User: A phenylalanine juts from a helix at this site on an Lrp/AsnC family transcriptional regulator from the TACK group. How does my antibody Fv sit around it?

Target: MLEAFIAVSVRPSSTTDLKRSFSANEKIKEVFYVTGEFDFLMKVEAANTFELAKIIEGLRSQEGVENTVTFIVLEKLK

Starting Fv: VH: QVQLQESGPGLVKPSQTLSLTCSFSGFSLSTSNYMFGWIRQPSGKGLEWLAHIIGSRFINYNPSLKSRLTISKDTSKNQVSLKITSVTAADTAVYFCARSTEELNAFDSWGQGTLVTVSS VL: DIQMTQSTSSLSASVGDRVTITCRASQSLLDELNWYQQKPGKAVKLLIYMASDLHSGVPSRFSGSGSGTDYTLTISSLQQEDFATYFCQQVYIFQFTFGQGTKLEIK

A model of the two together, with the target as the first chain:
């Protein structure tokens, strides 16, 4: 399984709806509402990068999602 | 039967914008999560991936060319397009469009390619 | 960026030979590597995906192997129609890269 972290920025007026949507999404293994440049940080697992790309497209297509940045795990150190 | 056909200008002058279009038959862009990509090949050289789009909003660009590239999808025309700004002779190449199906993380359908020459 | 190296740019062989073409990645790919065949004047053809999975309609003399950073395309008995250039491609990260190609010339 391929592992990735996705940082997501959202329109402030969409935050409550997106918290509910992200929490209900079974493809997202962990999701956190965070401080800093992004609003959410999430961990996902996928069979391959094309499956990961479909998850990201799904996120980016949601109303209020403004940007995503993806960090594909090359090696888990701990 | 899925078919891809590139269309381009043939000849472009330096500093101008190169515009390419890929037309599809055999499926609809509005109902698919396929990946569509652009790849180029200068004469006698290897393949260079330029960009791809998945769905409507997931786009990736070749980092060395990112500032000059725009990929877009027009579902009403069943077309994917690529623009390259500020072209030079180094942009002279055969340009291919390609598609990846959901089951394959690979470009399984390619157009025949269209030659674009950048010359004054 | 992940660099893909095909160390042999040109290779000569005879019909009936077993041919191997190698591809090395700068980082581990988890088998997310494809092989393509290009003949002059023809559309590029997918041969192998996920390092070892043979694409539909590709002759069984083609096979892919390897893992991690080292991958190999094998043609078990070279045919006249296999004269072509072969490219590997990584799809492990979203910035795809091709190897520079290996041109297979038939003696």
């Amino acid at each position: 399984m391929l592992e990735a972290f996705i940082a997501v920025s959202v329109r402030p007026s969409s935050t409550t709806d997106l918290k509910r949507s992200f929490s209900a999404n079974e493809k997202i293994k962990e999701v956190f509402y965070v401080t800093g440049e992004f609003d959410f940080l999430m961990k996902v697992e996928a069979a391959n990068t094309f499956e990961l790309a479909k998850i990201i497209e799904g996120l980016r297509s949601q109303e209020g999602v403004e940007n995503t940045v993806t960090f594909i795990v090359l090696e888990k150190l701990k | 039967q899925v078919q891809l056909q590139e269309s381009g200008p043939g000849l472009v002058k330096p500093s101008q914008t190169l515009s390419l279009t890929c037309s599809f038959s055999g499926f609809s862009l509005s109902t698919s999560n396929y990946m569509f990509g652009w790849i180029r090949q200068p004469s006698g050289k290897g393949l260079e991936w330029l960009a791809h789009i998945i769905g409507s909003r997931f786009i990736n660009y070749n980092p060395s060319l990112k500032s000059r590239l725009t990929i877009s999808k027009d579902t009403s025309k069943n077309q994917v397009s690529l623009k390259i700004t500020s072209v030079t002779a180094a942009d002279t190449a055969v340009y291919f469009c390609a598609r990846s199906t959901e089951e394959l993380n690979a470009f399984d359908s390619w157009g025949q390619g269209t030659l674009v020459t950048v010359s004054s | 960026d992940i660099q893909m190296t095909q160390s042999t740019s040109s290779l000569s062989a005879s019909v009936g030979d077993r041919v191997t073409i190698t591809c090395r990645a700068s980082q581990s790919l988890l088998d997310e590597l494809n092989w393509y065949q290009q003949k002059p004047g023809k559309a590029v053809k997918l041969l192998i995906y996920m390092a070892s999975d043979l694409h539909s309609g590709v002759p069984s003399r083609f096979s892919g192997s390897g893992s991690g950073t080292d991958y190999t395309l094998t043609i078990s008995s070279l045919q006249q129609e296999d004269f072509a250039t072969y490219f590997c491609q990584q799809v492990y990260i979203f910035q795809f890269t091709f190897g520079q190609g290996t041109k297979l010339e038939i003696k």

Expert: That is target F50, numbering sequentially along each chain. The heavy chain (HC) surrounds it and follows the helix to target E57 and R60. The light chain (LC) hydrogen-bonds to target T49 and covers a hydrophobic patch of target L2, I72 and L74. All structures and changes in binding here are predictions, not measurements.

User: The first step is I to M at HC position 54. What happens?

Expert: HC I54, in CDR-H2, rests against target F50 and A53. The mutation scores far above the start and becomes the incumbent, the design that the next step builds on. Methionine keeps both contacts and adds target K54, so its longer, flexible chain probably fits better along the helix. Contacts also shift elsewhere, including the loss of a hydrogen bond from HC S56 to target E57.

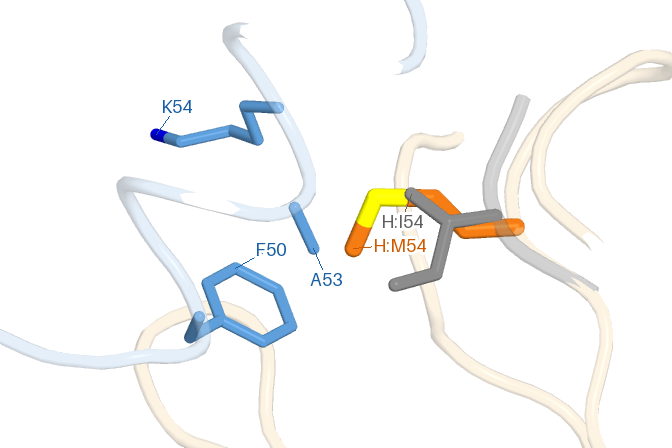
I to M at HC position 54, with the old side chain gray, the new one orange, and target F50, A53 and K54 blue. Throughout, dashed lines are the polar contacts of just the one model drawn; a bond that most other predictions lack is treated as absent in the text.

User: What about E to V at HC position 102?

Expert: HC E102, in CDR-H3, only grazes target F50. Valine scores far below the incumbent. The variant cannot be placed reliably on the target, and that faint original contact does not explain so large a drop.

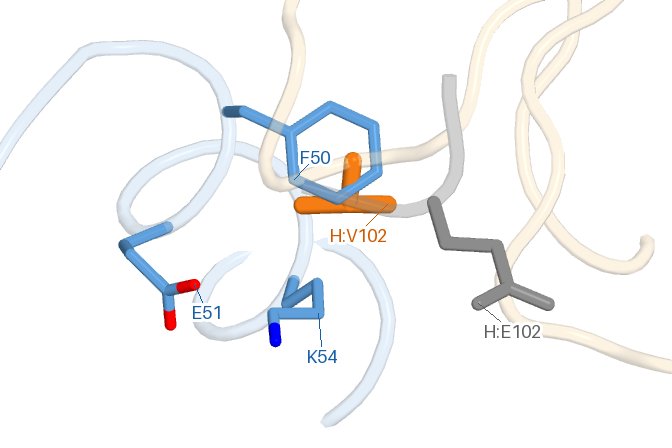
E to V at HC position 102, overlaid on the incumbent's pose, with target F50, E51 and K54.

User: And L to V at HC position 104?

Expert: HC L104, in the same loop, lies against target N48. This variant scores above the incumbent and replaces it. Valine just brushes target N48 and F50, while LC L30 loses contact with target L2. A smaller side chain may let the loop settle more easily, though the contacts give no clear reason.

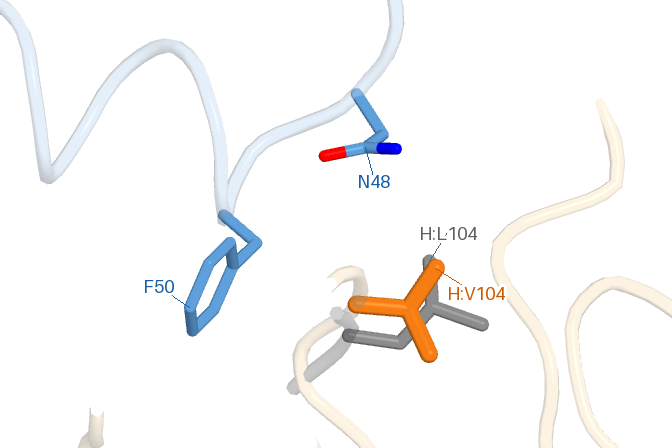
L to V at HC position 104, beside target N48 and F50.

User: How does R to I at HC position 57 fare?

Expert: HC R57, in CDR-H2, makes backbone hydrogen bonds to target E57 and R60. Its side chain also leans on target R60 and bonds to that residue's backbone. With isoleucine, the design scores below the incumbent. It touches target E57, R60 and S61, but of those hydrogen bonds only the one from its backbone to R60 survives. A branched, nonpolar residue seems poorly suited to this polar network.

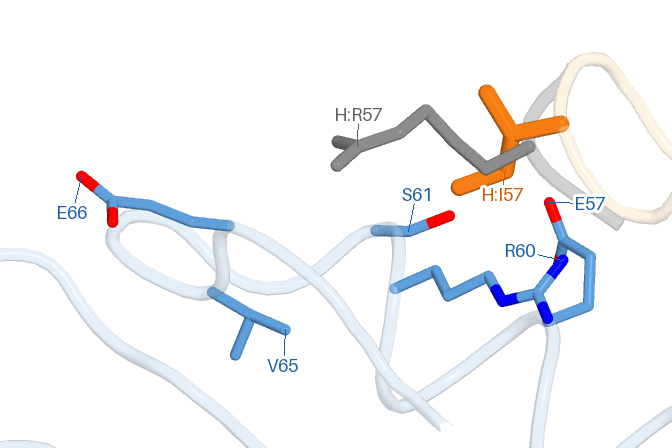
R to I at HC position 57, near target E57, R60 and S61.

User: On the light chain, what does E to S at position 32 do?

Expert: LC E32, in CDR-L1, contacts target N48 and T49, hydrogen-bonding to both the backbone and side chain of T49. The mutation scores below the incumbent. Serine makes no lasting target contact, probably because it is too short, and no new contact elsewhere compensates.

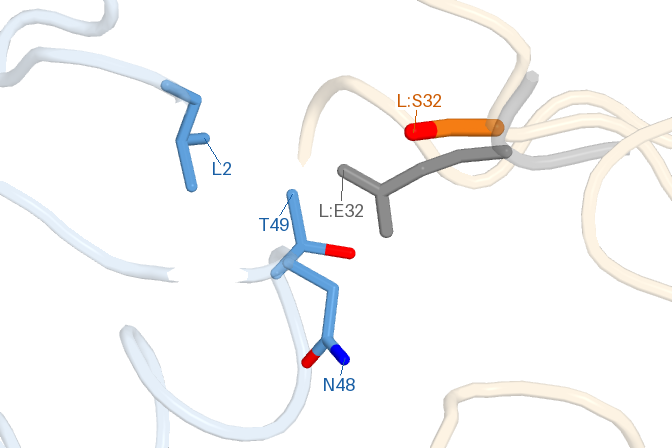
E to S at LC position 32, with target L2, N48 and T49.

User: Suppose the step is E to A at HC position 102.

Expert: The glutamate again has just its glancing contact with target F50. Alanine scores far below the incumbent and, like valine, yields no trustworthy pose. Glutamate may support the loop's shape or offer a useful charge near target K54, but that is inference.

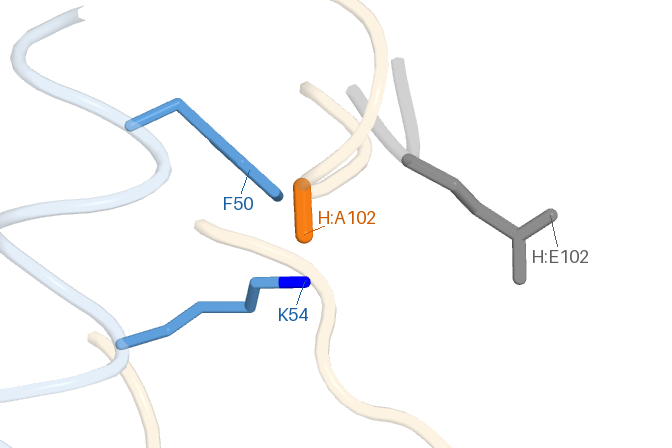
E to A at HC position 102, overlaid on the incumbent's pose, with target F50 and K54.

User: What comes of Y to M at LC position 92?

Expert: LC Y92, in CDR-L3, covers target L2, I72 and L74 and hydrogen-bonds to the backbone of target V73. Methionine scores above the incumbent and is carried forward with HC M54 and V104. It retains only target L2 and I72, while LC L30 regains target L2 and HC R57 reaches target S61. A flexible hydrophobic chain may suit this patch well enough to outweigh the lost hydrogen bond.

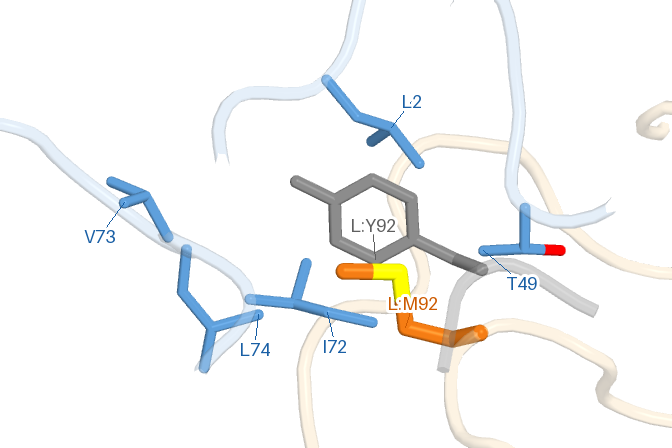
Y to M at LC position 92, among target L2, I72, V73 and L74.

User: And E to L at LC position 32?

Expert: LC E32 still touches target N48 and holds T49 through hydrogen bonds. The leucine variant scores below the incumbent. It lies against target L2 and T49, but its side chain cannot hydrogen-bond, which is the likely cost. CDR-L3 also shifts, with LC I93 taking over target T49 and L52 from LC F94.

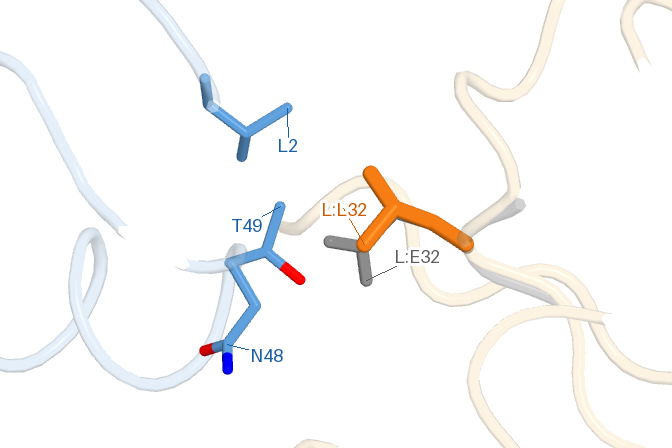
E to L at LC position 32, with target L2, N48 and T49.

User: What about E to Q at LC position 32?

Expert: The same contacts with target N48 and T49 are at stake. Glutamine scores about level with the incumbent, which stays. It preserves glutamate's packing and hydrogen bonds, while CDR-L3 shifts as it does with leucine. That suggests hydrogen bonding matters more here than negative charge.

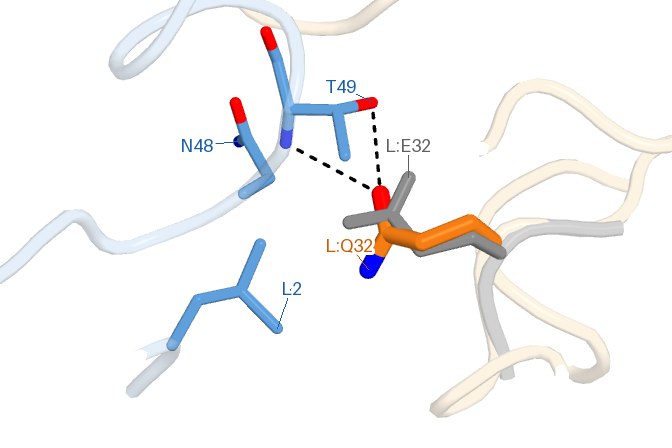
E to Q at LC position 32, with target L2, N48 and T49.

User: How does N to D at HC position 105 compare?

Expert: HC N105, in CDR-H3, hydrogen-bonds to the backbone and side chain of target T49 and sits against target F50. Aspartate scores far below the incumbent, and no dependable pose emerges. It has nearly the same shape but trades a hydrogen-bond donor for a charge, which this spot probably cannot accommodate.

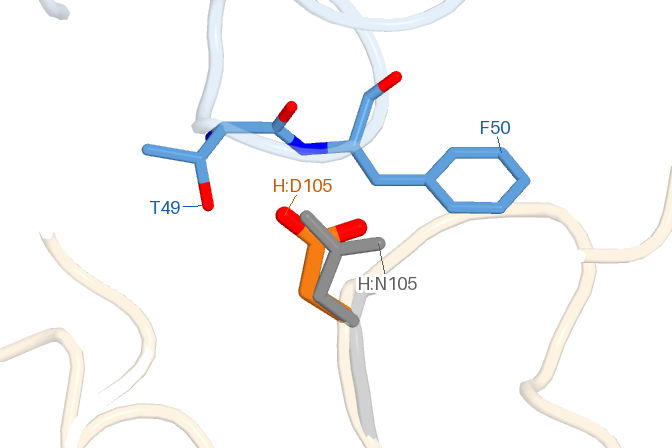
N to D at HC position 105, overlaid on the incumbent's pose, with target T49 and F50.

User: Take L to W at LC position 30.

Expert: LC L30, in CDR-L1, touches target L2. Tryptophan scores about even with the incumbent and is not kept. It retains target L2, reaches target L74 and bonds to its backbone. Losses elsewhere may cancel the gain, since LC M92 leaves target I72 and HC R57 leaves target S61.

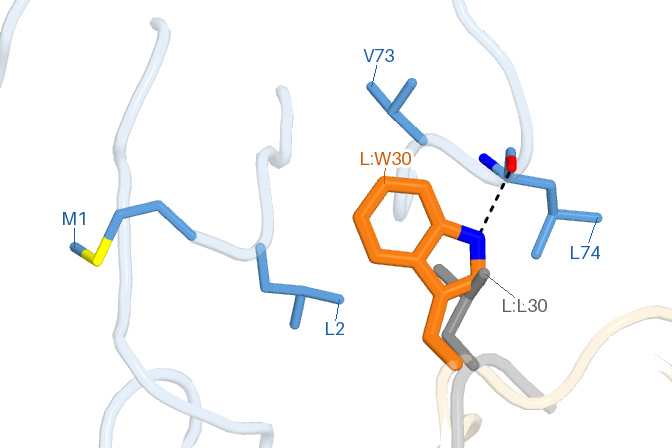
L to W at LC position 30, near target M1, L2, V73 and L74.

User: What does E to T at LC position 32 give?

Expert: This again removes the glutamate that meets target N48 and bonds to T49. The result scores roughly level with the incumbent, so glutamate remains. Threonine hardly reaches target T49, but the backbone of LC M92 gains a hydrogen bond to it. That rearrangement may compensate, although HC N105 loses its bond to the same residue's backbone.

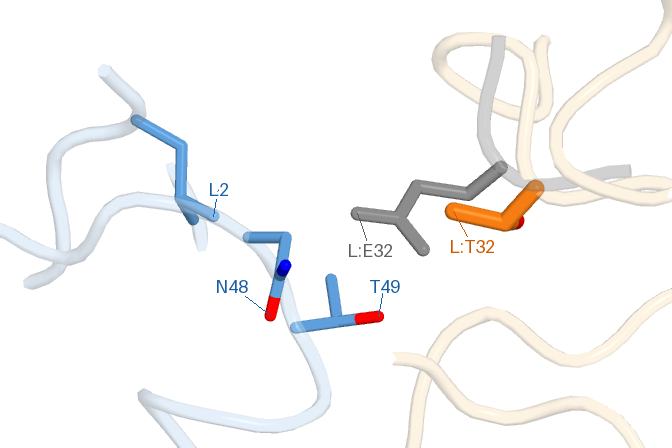
E to T at LC position 32, with target L2, N48 and T49.

User: And E to Q at HC position 103?

Expert: HC E103, in CDR-H3, hydrogen-bonds through its backbone to target N48. The mutation scores about the same as the incumbent and is set aside. Glutamine keeps that bond, presumably because it does not depend on the side chain's charge.

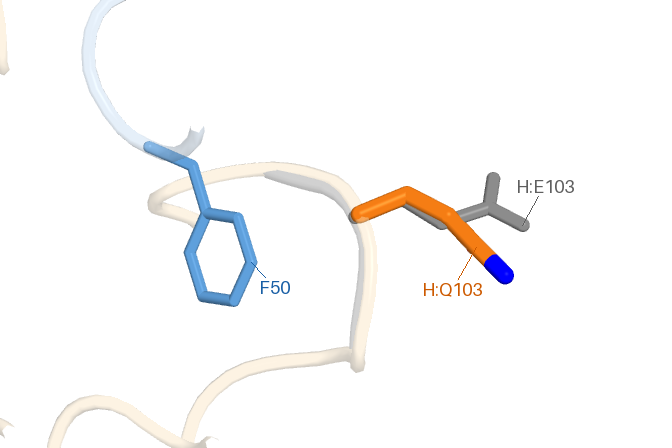
E to Q at HC position 103, with target F50.

User: What happens with S to M at HC position 100?

Expert: HC S100, in CDR-H3, skims target F50. Methionine scores below the incumbent. It presses more closely on target F50, and HC E102 gains a salt bridge to target K54. However, HC E103 loses its bond to target N48, and HC N105 its bond to the backbone of target T49. The added bulk probably nudges the loop off these anchors.

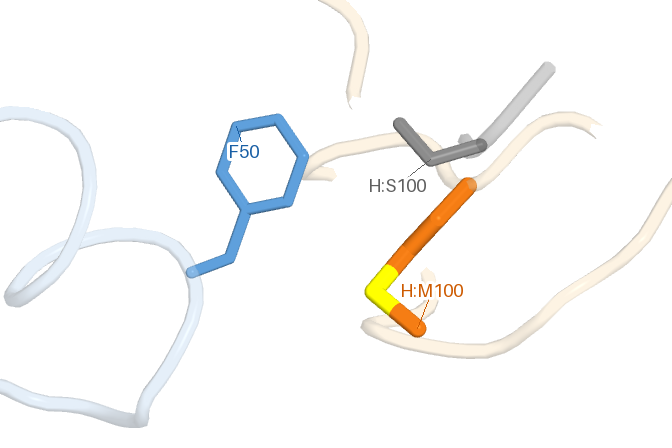
S to M at HC position 100, beside target F50.

User: How about R to G at HC position 57?

Expert: HC R57 now rests on target R60 and S61, with backbone hydrogen bonds to target E57 and R60. The glycine variant scores far below the incumbent. This position no longer holds any steady contact, and HC M54 slips from target F50 and A53 toward E57. Removing the side chain and loosening the backbone likely unsettles CDR-H2 as a whole.

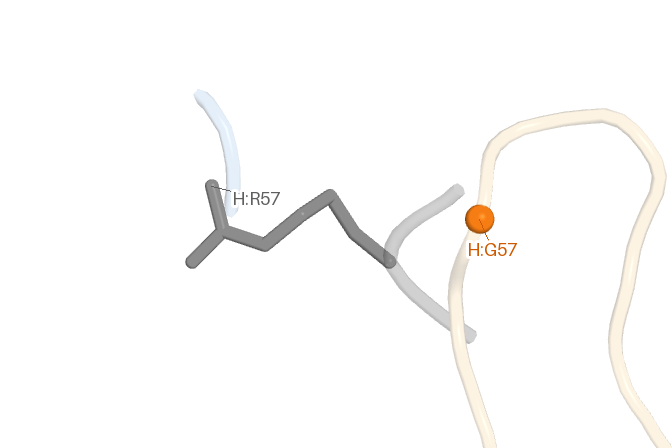
R to G at HC position 57, with the earlier binder overlaid on the new pose and no target residue near enough to draw.

User: And N to W at HC position 105?

Expert: The asparagine bonds to target T49 while lying against target F50. Tryptophan scores far below the incumbent. Its ring meets target F50 and A53, but the bonds to T49 disappear, as does the backbone bond from HC R57 to target E57. Bulk apparently cannot stand in for a small, well-placed amide.

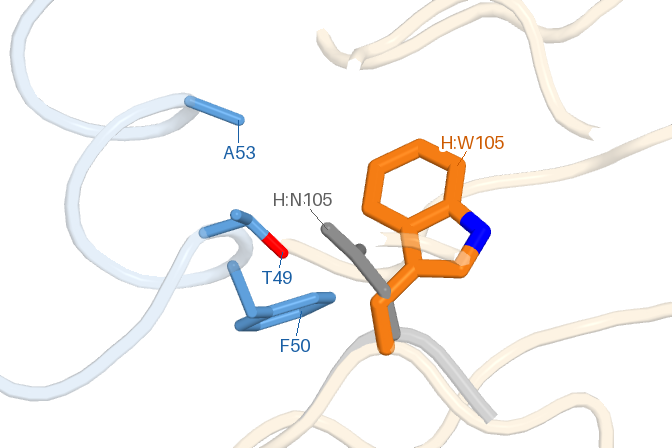
N to W at HC position 105, with target T49, F50 and A53.

User: Which design comes out best overall, and what does this target want?

Expert: The best carries I to M at HC position 54, L to V at HC position 104 and Y to M at LC position 92. In predicted binding, it scores far above the start.

Its sequence: VH: QVQLQESGPGLVKPSQTLSLTCSFSGFSLSTSNYMFGWIRQPSGKGLEWLAHIMGSRFINYNPSLKSRLTISKDTSKNQVSLKITSVTAADTAVYFCARSTEEVNAFDSWGQGTLVTVSS VL: DIQMTQSTSSLSASVGDRVTITCRASQSLLDELNWYQQKPGKAVKLLIYMASDLHSGVPSRFSGSGSGTDYTLTISSLQQEDFATYFCQQVMIFQFTFGQGTKLEIK

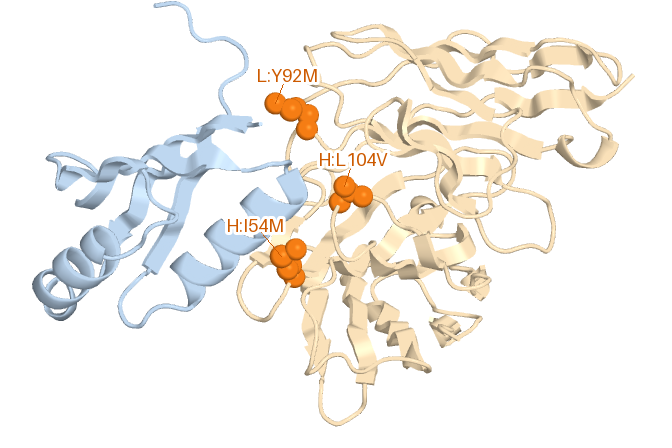
The whole final complex, with the target pale blue, the binder pale orange, and side chains that differ from the start as orange spheres.

Expert: The predictions favor hydrogen bonds around target T49, flanked by flexible hydrophobic packing. At HC 105 they prefer asparagine's small, neutral amide. LC 32 takes glutamate or glutamine, or threonine with rearranged contacts, while serine and leucine fall short.

Methionine is favored at HC 54, against target F50, A53 and K54, and at LC 92, against target L2 and I72. Arginine at HC 57 anchors the design near target E57 and R60. HC F58 and LC F94 add aromatic packing along the helix, though neither is varied here. In CDR-H3, the predictions prefer compact side chains at HC 100 and 104, and glutamate at HC 102 despite its slight contact.

They argue most strongly against aspartate or tryptophan at HC 105, valine or alanine at HC 102, and glycine at HC 57. They also disfavor extra packing that costs CDR-H3 its hydrogen bonds to target N48 and T49.